# Minibinder variants against dCMP deaminase

The target was dCMP deaminase from Bdelloidea, an enzyme that converts dCMP to dUMP. Its site comprised an exposed β-strand edge with neighboring helices and loops. No experiments were performed: all structures and effects on binding were computed.

Target sequence (possibly a single domain): MNGQFHDVSFKPIPQGIPFDDYKPPNWDEFFMLKVYLTAKKSKDPRTKIGAVLVRDRRDLISGYNGIPEGVRDLTNRFERPTKYMFFEHAERNAIFTAARHGIRTEGATLYVQALPCVDCARAIIQSGIKKIYVHEQFYKLSTTIKREKWLGHDDITMQMFDEANVELVMLNLPNLKVDAYLDGLVYHLGS

Starting minibinder, 63 residues: GKRTYKVIFRYYGEAAENFKLDDLLAFLSKFYTIKSVEVSPYDTDDDDGGIQVVVIWEPKPAN

Backbone model:
């Protein structure tokens, strides 16, 4: 007889709850969730960015910002300013991974948290991507925090997309519960 | 080259129902000169109902 059997059950099983009110994410929420999941793979100690290429409601490939495959993760390469020489952007990583795997990018949609920089914008255009979907909540947050550093380049990115007929869409997704890692802080977005 | 740019904002379901154009314009005007705005229904295949806001803007002059 086990008279002191609290050791088997001292950690209770989580209580289940009904999910009658559950609503699946819409497609934009679904793919933006994948962007944030992908961003969690980033080793960047300041800002974690993900990107997901999509066609016909199927994710084709993903990328996150990081040091290129095969280049060593030496500690000094994660520190500013050296890290800017070694880190590749999420968008370009997704595009080049597609190229490495023979995945066609022509006509695809790219989901990403932030407005692409000018270097990524050029790669996006040249890869034949036609739609860029940006998380409005992240864009507003990053623009408010970092407006001095890169606002002058946003207009160049947007001009290139407009001239190249790449559709730029800001998606307002207030119910998307995600963690944004931006400039050394984590922000819990969504309700 | 072009001096004005297009960006699109999309709002679905409750976000579309609660959308306030003045709030969006207040945010954008901190950084950009707004040239025109068009608000229209946006049909979504998820049946959420939505709106689309097309904004034509230009950068503010430096200093």
């Amino acid at each position: 007889m086990n008279g002191q059997f609290h050791d088997v059950s001292f950690k209770p099983i989580p209580q289940g709850i009904p999910f009658d009110d559950y609503k699946p994410p819409n497609w934009d929420e679904f793919f933006m969730l994948k962007v944030y999941l992908t961003a969690k793979k980033s080793k960047d100690p300041r800002t974690k960015i993900g990107a997901v290429l999509v066609r016909d409601r199927r994710d084709l490939i993903s990328g996150y910002n990081g040091i290129p495959e095969g280049v060593r993760d030496l500690t000094n390469r994660f520190e500013r300013p050296t890290k800017y020489m070694f880190f590749e952007h999420a968008e370009r990583n997704a595009i080049f991974t597609a190229a490495r795997h023979g995945i066609r990018t022509e006509g695809a949609t790219l989901y990403v948290q932030a407005l692409p920089c000018v270097d990524c914008a050029r790669a996006i255009i040249q890869s034949g991507i036609k739609k860029i979907y940006v998380h409005e909540q992240f864009y507003k947050l990053s623009t408010t925090i970092k407006r001095e550093k890169w606002l002058g380049h946003d207009d160049i990115t947007m001009q290139m997309f407009d001239e190249a007929n790449v559709e730029l869409v800001m998606l307002n997704l207030p119910n998307l519960k995600v963690d944004a890692y931006l400039d050394g802080l984590v922000y819990h977005l969504g309700s | 080259g072009k001096r004005t740019y297009k960006v699109i904002f999309r709002y679905y379901g409750e976000a579309a129902e609660n959308f306030k154009l003045d709030d969006l314009l207040a945010f954008l005007s901190k950084f950009y000169t707004i040239k025109s705005v068009e608000v229209s229904p946006y049909d979504t295949d998820d049946d959420d109902g939505g709106i689309q806001v097309v904004v034509i803007w230009e950068p503010k002059p430096a200093n």

The binder's first strand paired with the backbone of target L168, M170 and N172. Its second helix lay against target K140, T143 and R147, and an acidic loop reached target N26, W27 and R57. Each mutant was made from, and compared with, the incumbent, the best design up to that point.

## 1. G1L, F9N, F27Q and D46V

Together, G1L, F9N, F27Q and D46V left predicted affinity about the same. Binder positions 9 and 27 gave up their aromatic packing on the target for glancing contacts. V46 rested on target P24 and N26 without the hydrogen bond to W27, and position 1 stayed unengaged. The pose shifted, and new contacts, including a salt bridge from binder R10 to target D28, may have compensated.

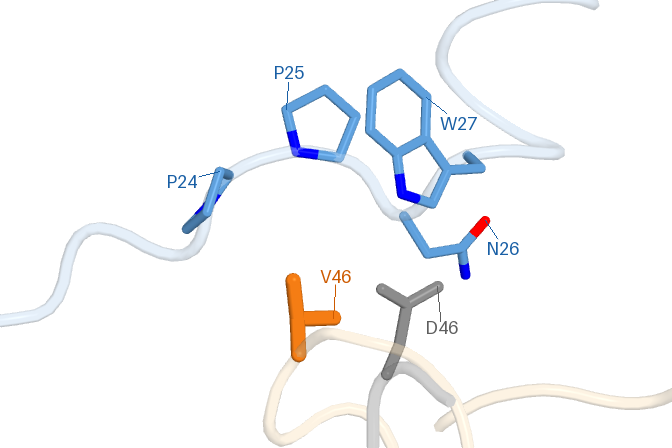
D46V, with the old side chain gray, the new one orange, and target P24, P25, N26 and W27 blue. These views use one predicted model apiece and draw its polar contacts as dashes; the description keeps to bonds found in a majority of the models.

## 2. D45P

The D45P mutant scored level with the incumbent. Proline removed the acidic loop's salt bridge to target R57, but binder D46 left target N26 and W27 to take it over. The neighboring carboxylate apparently covered the loss.

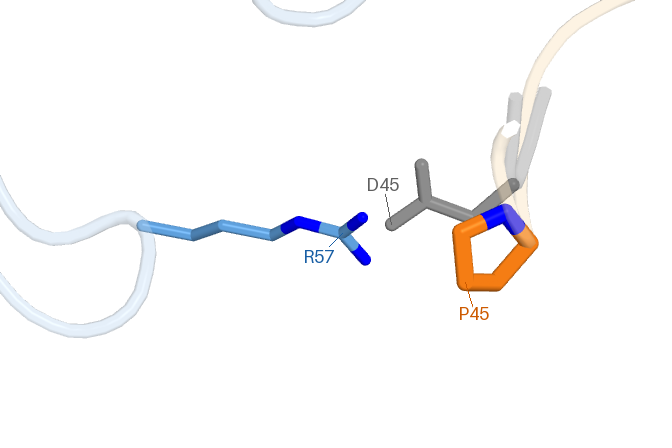
D45P beside target R57.

## 3. P59R

The calculation was indifferent to P59R. Arginine kept this loop's contact with target D155 and added a salt bridge, while binder W57 lost its contact with that aspartate. The changes may have cancelled.

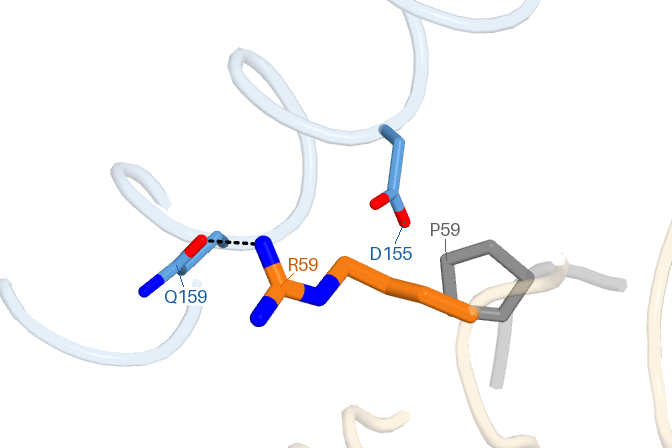
P59R with target D155 and Q159.

## 4. D46N

Predicted affinity held steady with D46N. Asparagine still lay against target N26 but lost the hydrogen bond to the W27 backbone, suggesting that neither that bond nor the charge was essential.

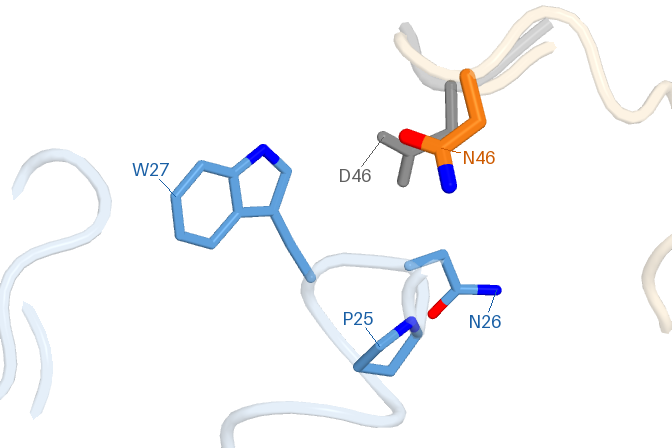
D46N near target P25, N26 and W27.

## 5. F31H

F31H made no appreciable difference to the prediction. On the second helix, phenylalanine had leaned on target T143 and R147, whereas the more polar histidine met L151, seemingly an even trade.

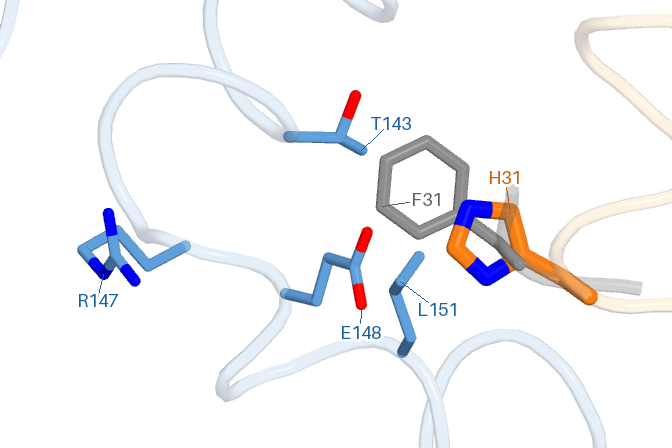
F31H among target T143, R147, E148 and L151.

## 6. R10Y

R10Y was neither favored nor disfavored by the calculation. This first-strand position lost a hydrogen bond to target Y133 and a salt bridge to E167. Tyrosine covered target V169 and L171 and preserved the backbone pairing, which may have mattered more than the charge.

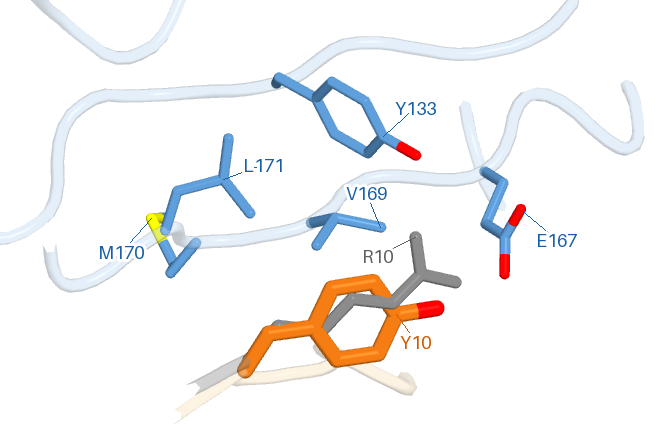
R10Y with target Y133, E167, V169, M170 and L171.

## 7. T4D, R10F, L24Q and D45Q

Predicted affinity fell sharply with T4D, R10F, L24Q and D45Q. The binder could not be placed reliably, so no new contacts could explain the drop. Positions 10 and 45 had tolerated other substitutions. An added acid near target D162 (T4D) or a lost helix leucine (L24Q) might have been responsible, but neither was tested alone.

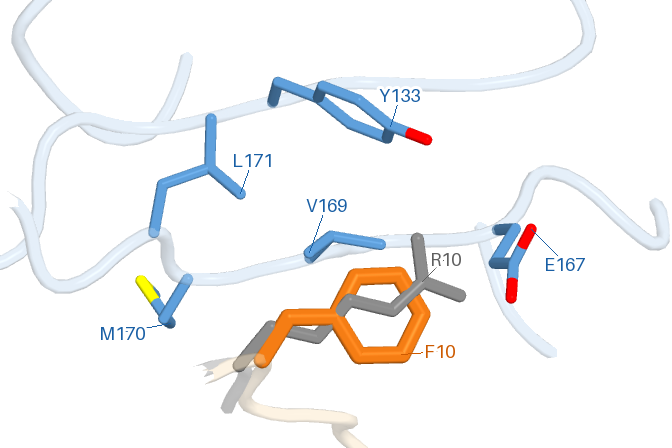
R10F with target Y133, E167, V169, M170 and L171.

## 8. F31L

F31L raised predicted affinity, and this mutant replaced the starting design as incumbent. Leucine retained the contacts with target T143 and R147, while binder V7 gained one with target M158. Since histidine had brought no benefit, a compact aliphatic side chain may have fitted better than a ring.

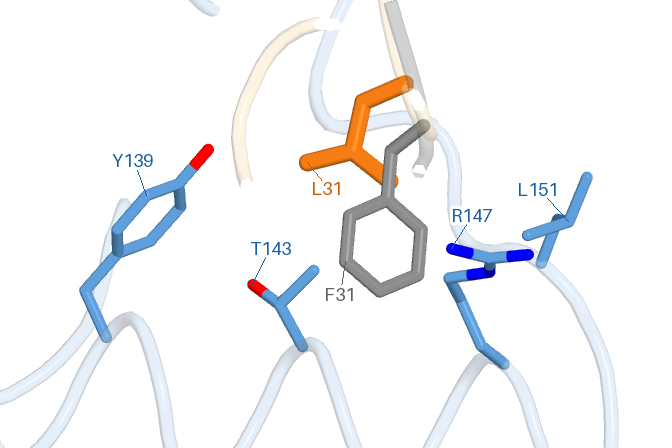
F31L among target Y139, T143, R147 and L151.

## 9. K2R, Y32F, P59A and K60R

The mutant carrying K2R, Y32F, P59A and K60R scored below the incumbent. Binder position 2 lost its salt bridge to target D162, and F32 kept target M158 but released D155. New contacts from A59 to target Q159 and from R60 to target D155 apparently did not compensate. No single substitution could be blamed.

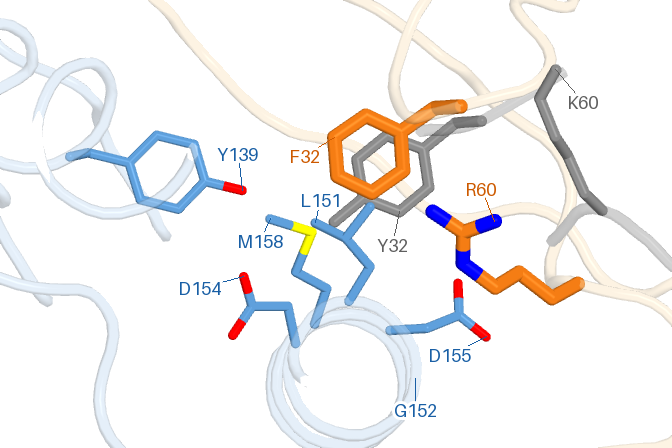
Y32F and K60R with target Y139, L151, G152, D154, D155 and M158.

## 10. D46H

The calculation disfavored D46H. Aspartate had touched target N26 and hydrogen-bonded to the W27 backbone, whereas histidine found no lasting partner. Binder K2 also lost its salt bridge. Valine and asparagine had both stayed against target N26, so the bulkier ring may have fitted poorly.

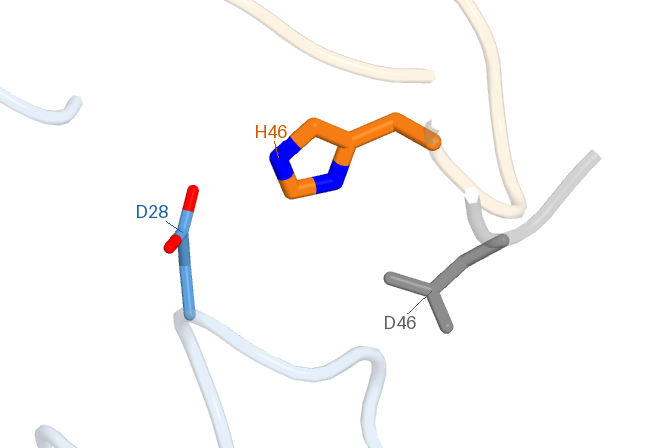
D46H near target D28, with the old binder superimposed on the new pose.

## 11. Y5W

With Y5W, predicted affinity fell. On the first strand, tyrosine had hydrogen-bonded to target Q159 and lain across Q159, D162 and E163. Tryptophan lost that bond and the E163 contact, suggesting that a phenol suited this polar helix face better.

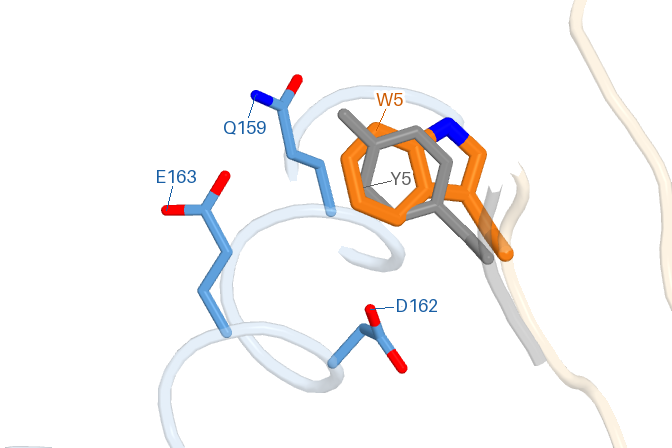
Y5W against target Q159, D162 and E163.

## 12. Y32I

Y32I scored above the incumbent and was carried forward with F31L. The loop tyrosine had rested on target D155 and M158, yet isoleucine only grazed D155, so local contacts did not explain the gain. The binder may have settled differently: its Y12 gained a backbone hydrogen bond to target N172, although salt bridges to target D162 and E167 disappeared.

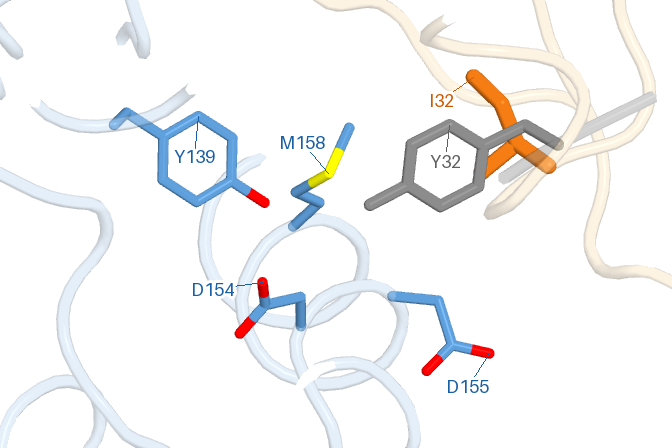
Y32I with target Y139, D154, D155 and M158.

## 13. D48S

D48S left predicted affinity essentially unchanged. Aspartate had lacked a steady partner in this incumbent, while serine hydrogen-bonded to target N26. Binder D47 lost its own bond to that asparagine, so the loop seemed merely to swap contacts.

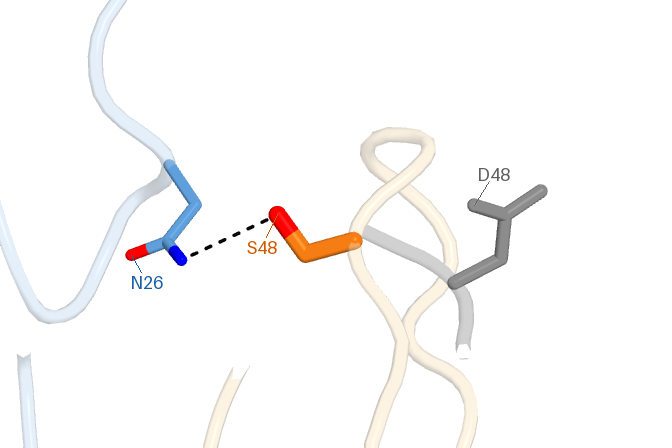
D48S beside target N26.

## 14. E14S

The E14S mutant roughly tied with the incumbent. Shortening this first-helix side chain removed most of its contact with target P174, which had presumably contributed little.

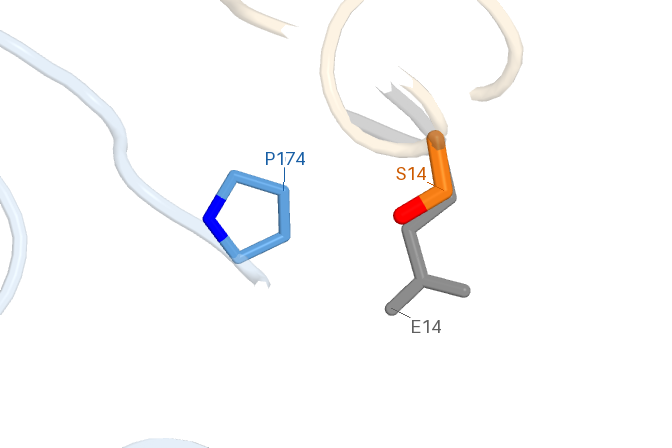
E14S beside target P174.

## 15. Y5F, I56V, W57F and K60R

The combination of Y5F, I56V, W57F and K60R was strongly disfavored by the calculation. Without its hydroxyl, binder position 5 lost hydrogen bonds to target Q159 and E163. The smaller ring at 57 no longer reached target D155, M158 or Q159. Position 56 stayed off the interface, and R60 gained a salt bridge to target D155. The aromatic substitutions were plausible causes, though neither was isolated.

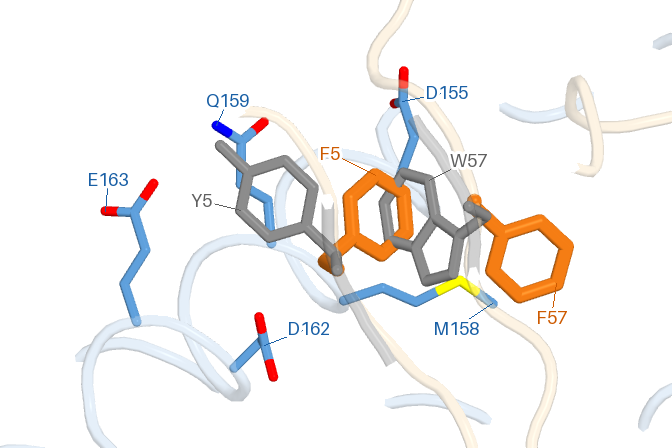
Y5F and W57F with target D155, M158, Q159, D162 and E163.

## 16. Y11Q, E14S, I34V and D48S

Predicted affinity rose with Y11Q, E14S, I34V and D48S, and all four passed into the incumbent. Binder Q11 kept tyrosine's hydrogen bond to target E136 and added one to N172, while binder R10 gained a salt bridge to target D28. S14 only brushed target P174, and V34 and S48 had no steady target partners.

E14S and D48S had each been neutral alone. That made Y11Q, whose amide can both donate and accept hydrogen bonds, a likely contributor, but I34V or a combined effect could not be excluded.

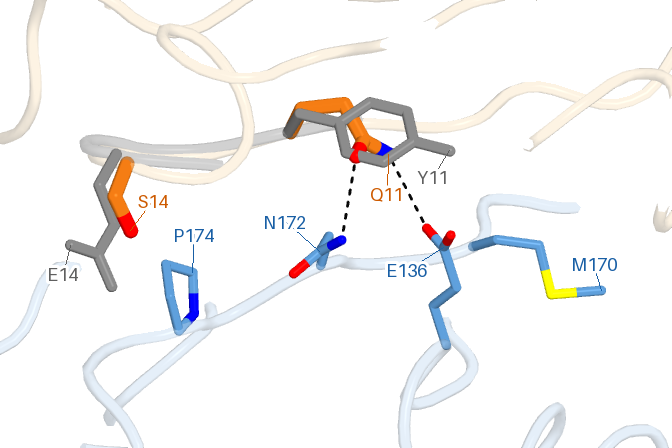
Y11Q and E14S with target E136, M170, N172 and P174.

## 17. K30R

K30R scored on a par with the incumbent and was not kept. On the second helix, lysine had sat near the like charge of target R147 and made a backbone hydrogen bond to W150. Arginine lay against that tryptophan instead, perhaps trading the bond for packing and less repulsion.

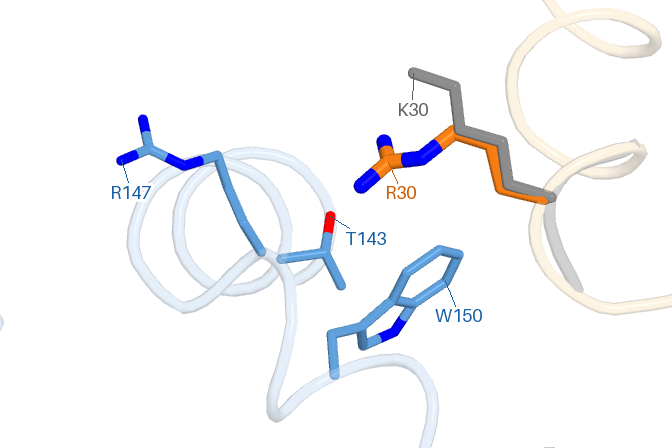
K30R near target T143, R147 and W150.

## 18. W57L

W57L lowered predicted affinity. The third-strand tryptophan had covered target M158 and Q159, whereas leucine scarcely reached M158. Binder Y5 also lost its hydrogen bond to target E163. As with phenylalanine earlier, the smaller side chain appeared unable to span the gap.

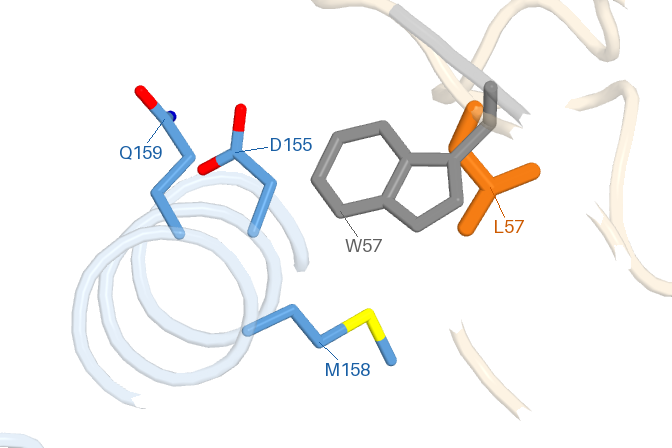
W57L with target D155, M158 and Q159.

## The best design and what the predictions favored

Mutant 16 was the best overall. It carried Y11Q, E14S, F31L, Y32I, I34V and D48S, and scored far above the start, with a confidently predicted interface.

Final sequence: GKRTYKVIFRQYGSAAENFKLDDLLAFLSKLITVKSVEVSPYDTDDDSGGIQVVVIWEPKPAN

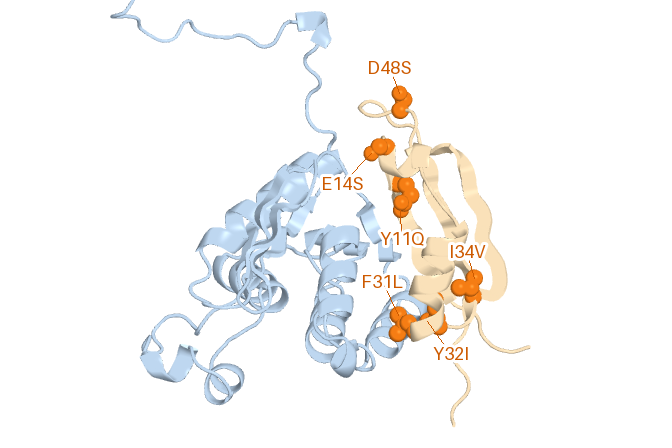
The final complex, with the target pale blue, the binder pale orange, and side chains that differ from the start as orange spheres.

The favored designs paired the backbone of binder positions 8, 10 and 12 with target L168, M170 and N172, supported by hydrophobic V7, I8 and F9. Position 10 accepted arginine or tyrosine, and the best design placed a hydrogen-bonding glutamine at 11.

Against the target helix bearing M158, Q159 and E163, the predictions favored tyrosine, with its hydroxyl, at binder position 5 and a large tryptophan at 57. At 31 and 32 they preferred leucine and isoleucine to the original aromatics, with L31 finally resting on target W150, D154 and D155. The acidic loop was more forgiving, though compact side chains fared better than histidine at 46.

By these predictions, the changes to avoid were shrinking binder W57, replacing Y5 with another aromatic, and placing histidine at 46. An added salt bridge at the periphery was not enough to raise predicted affinity.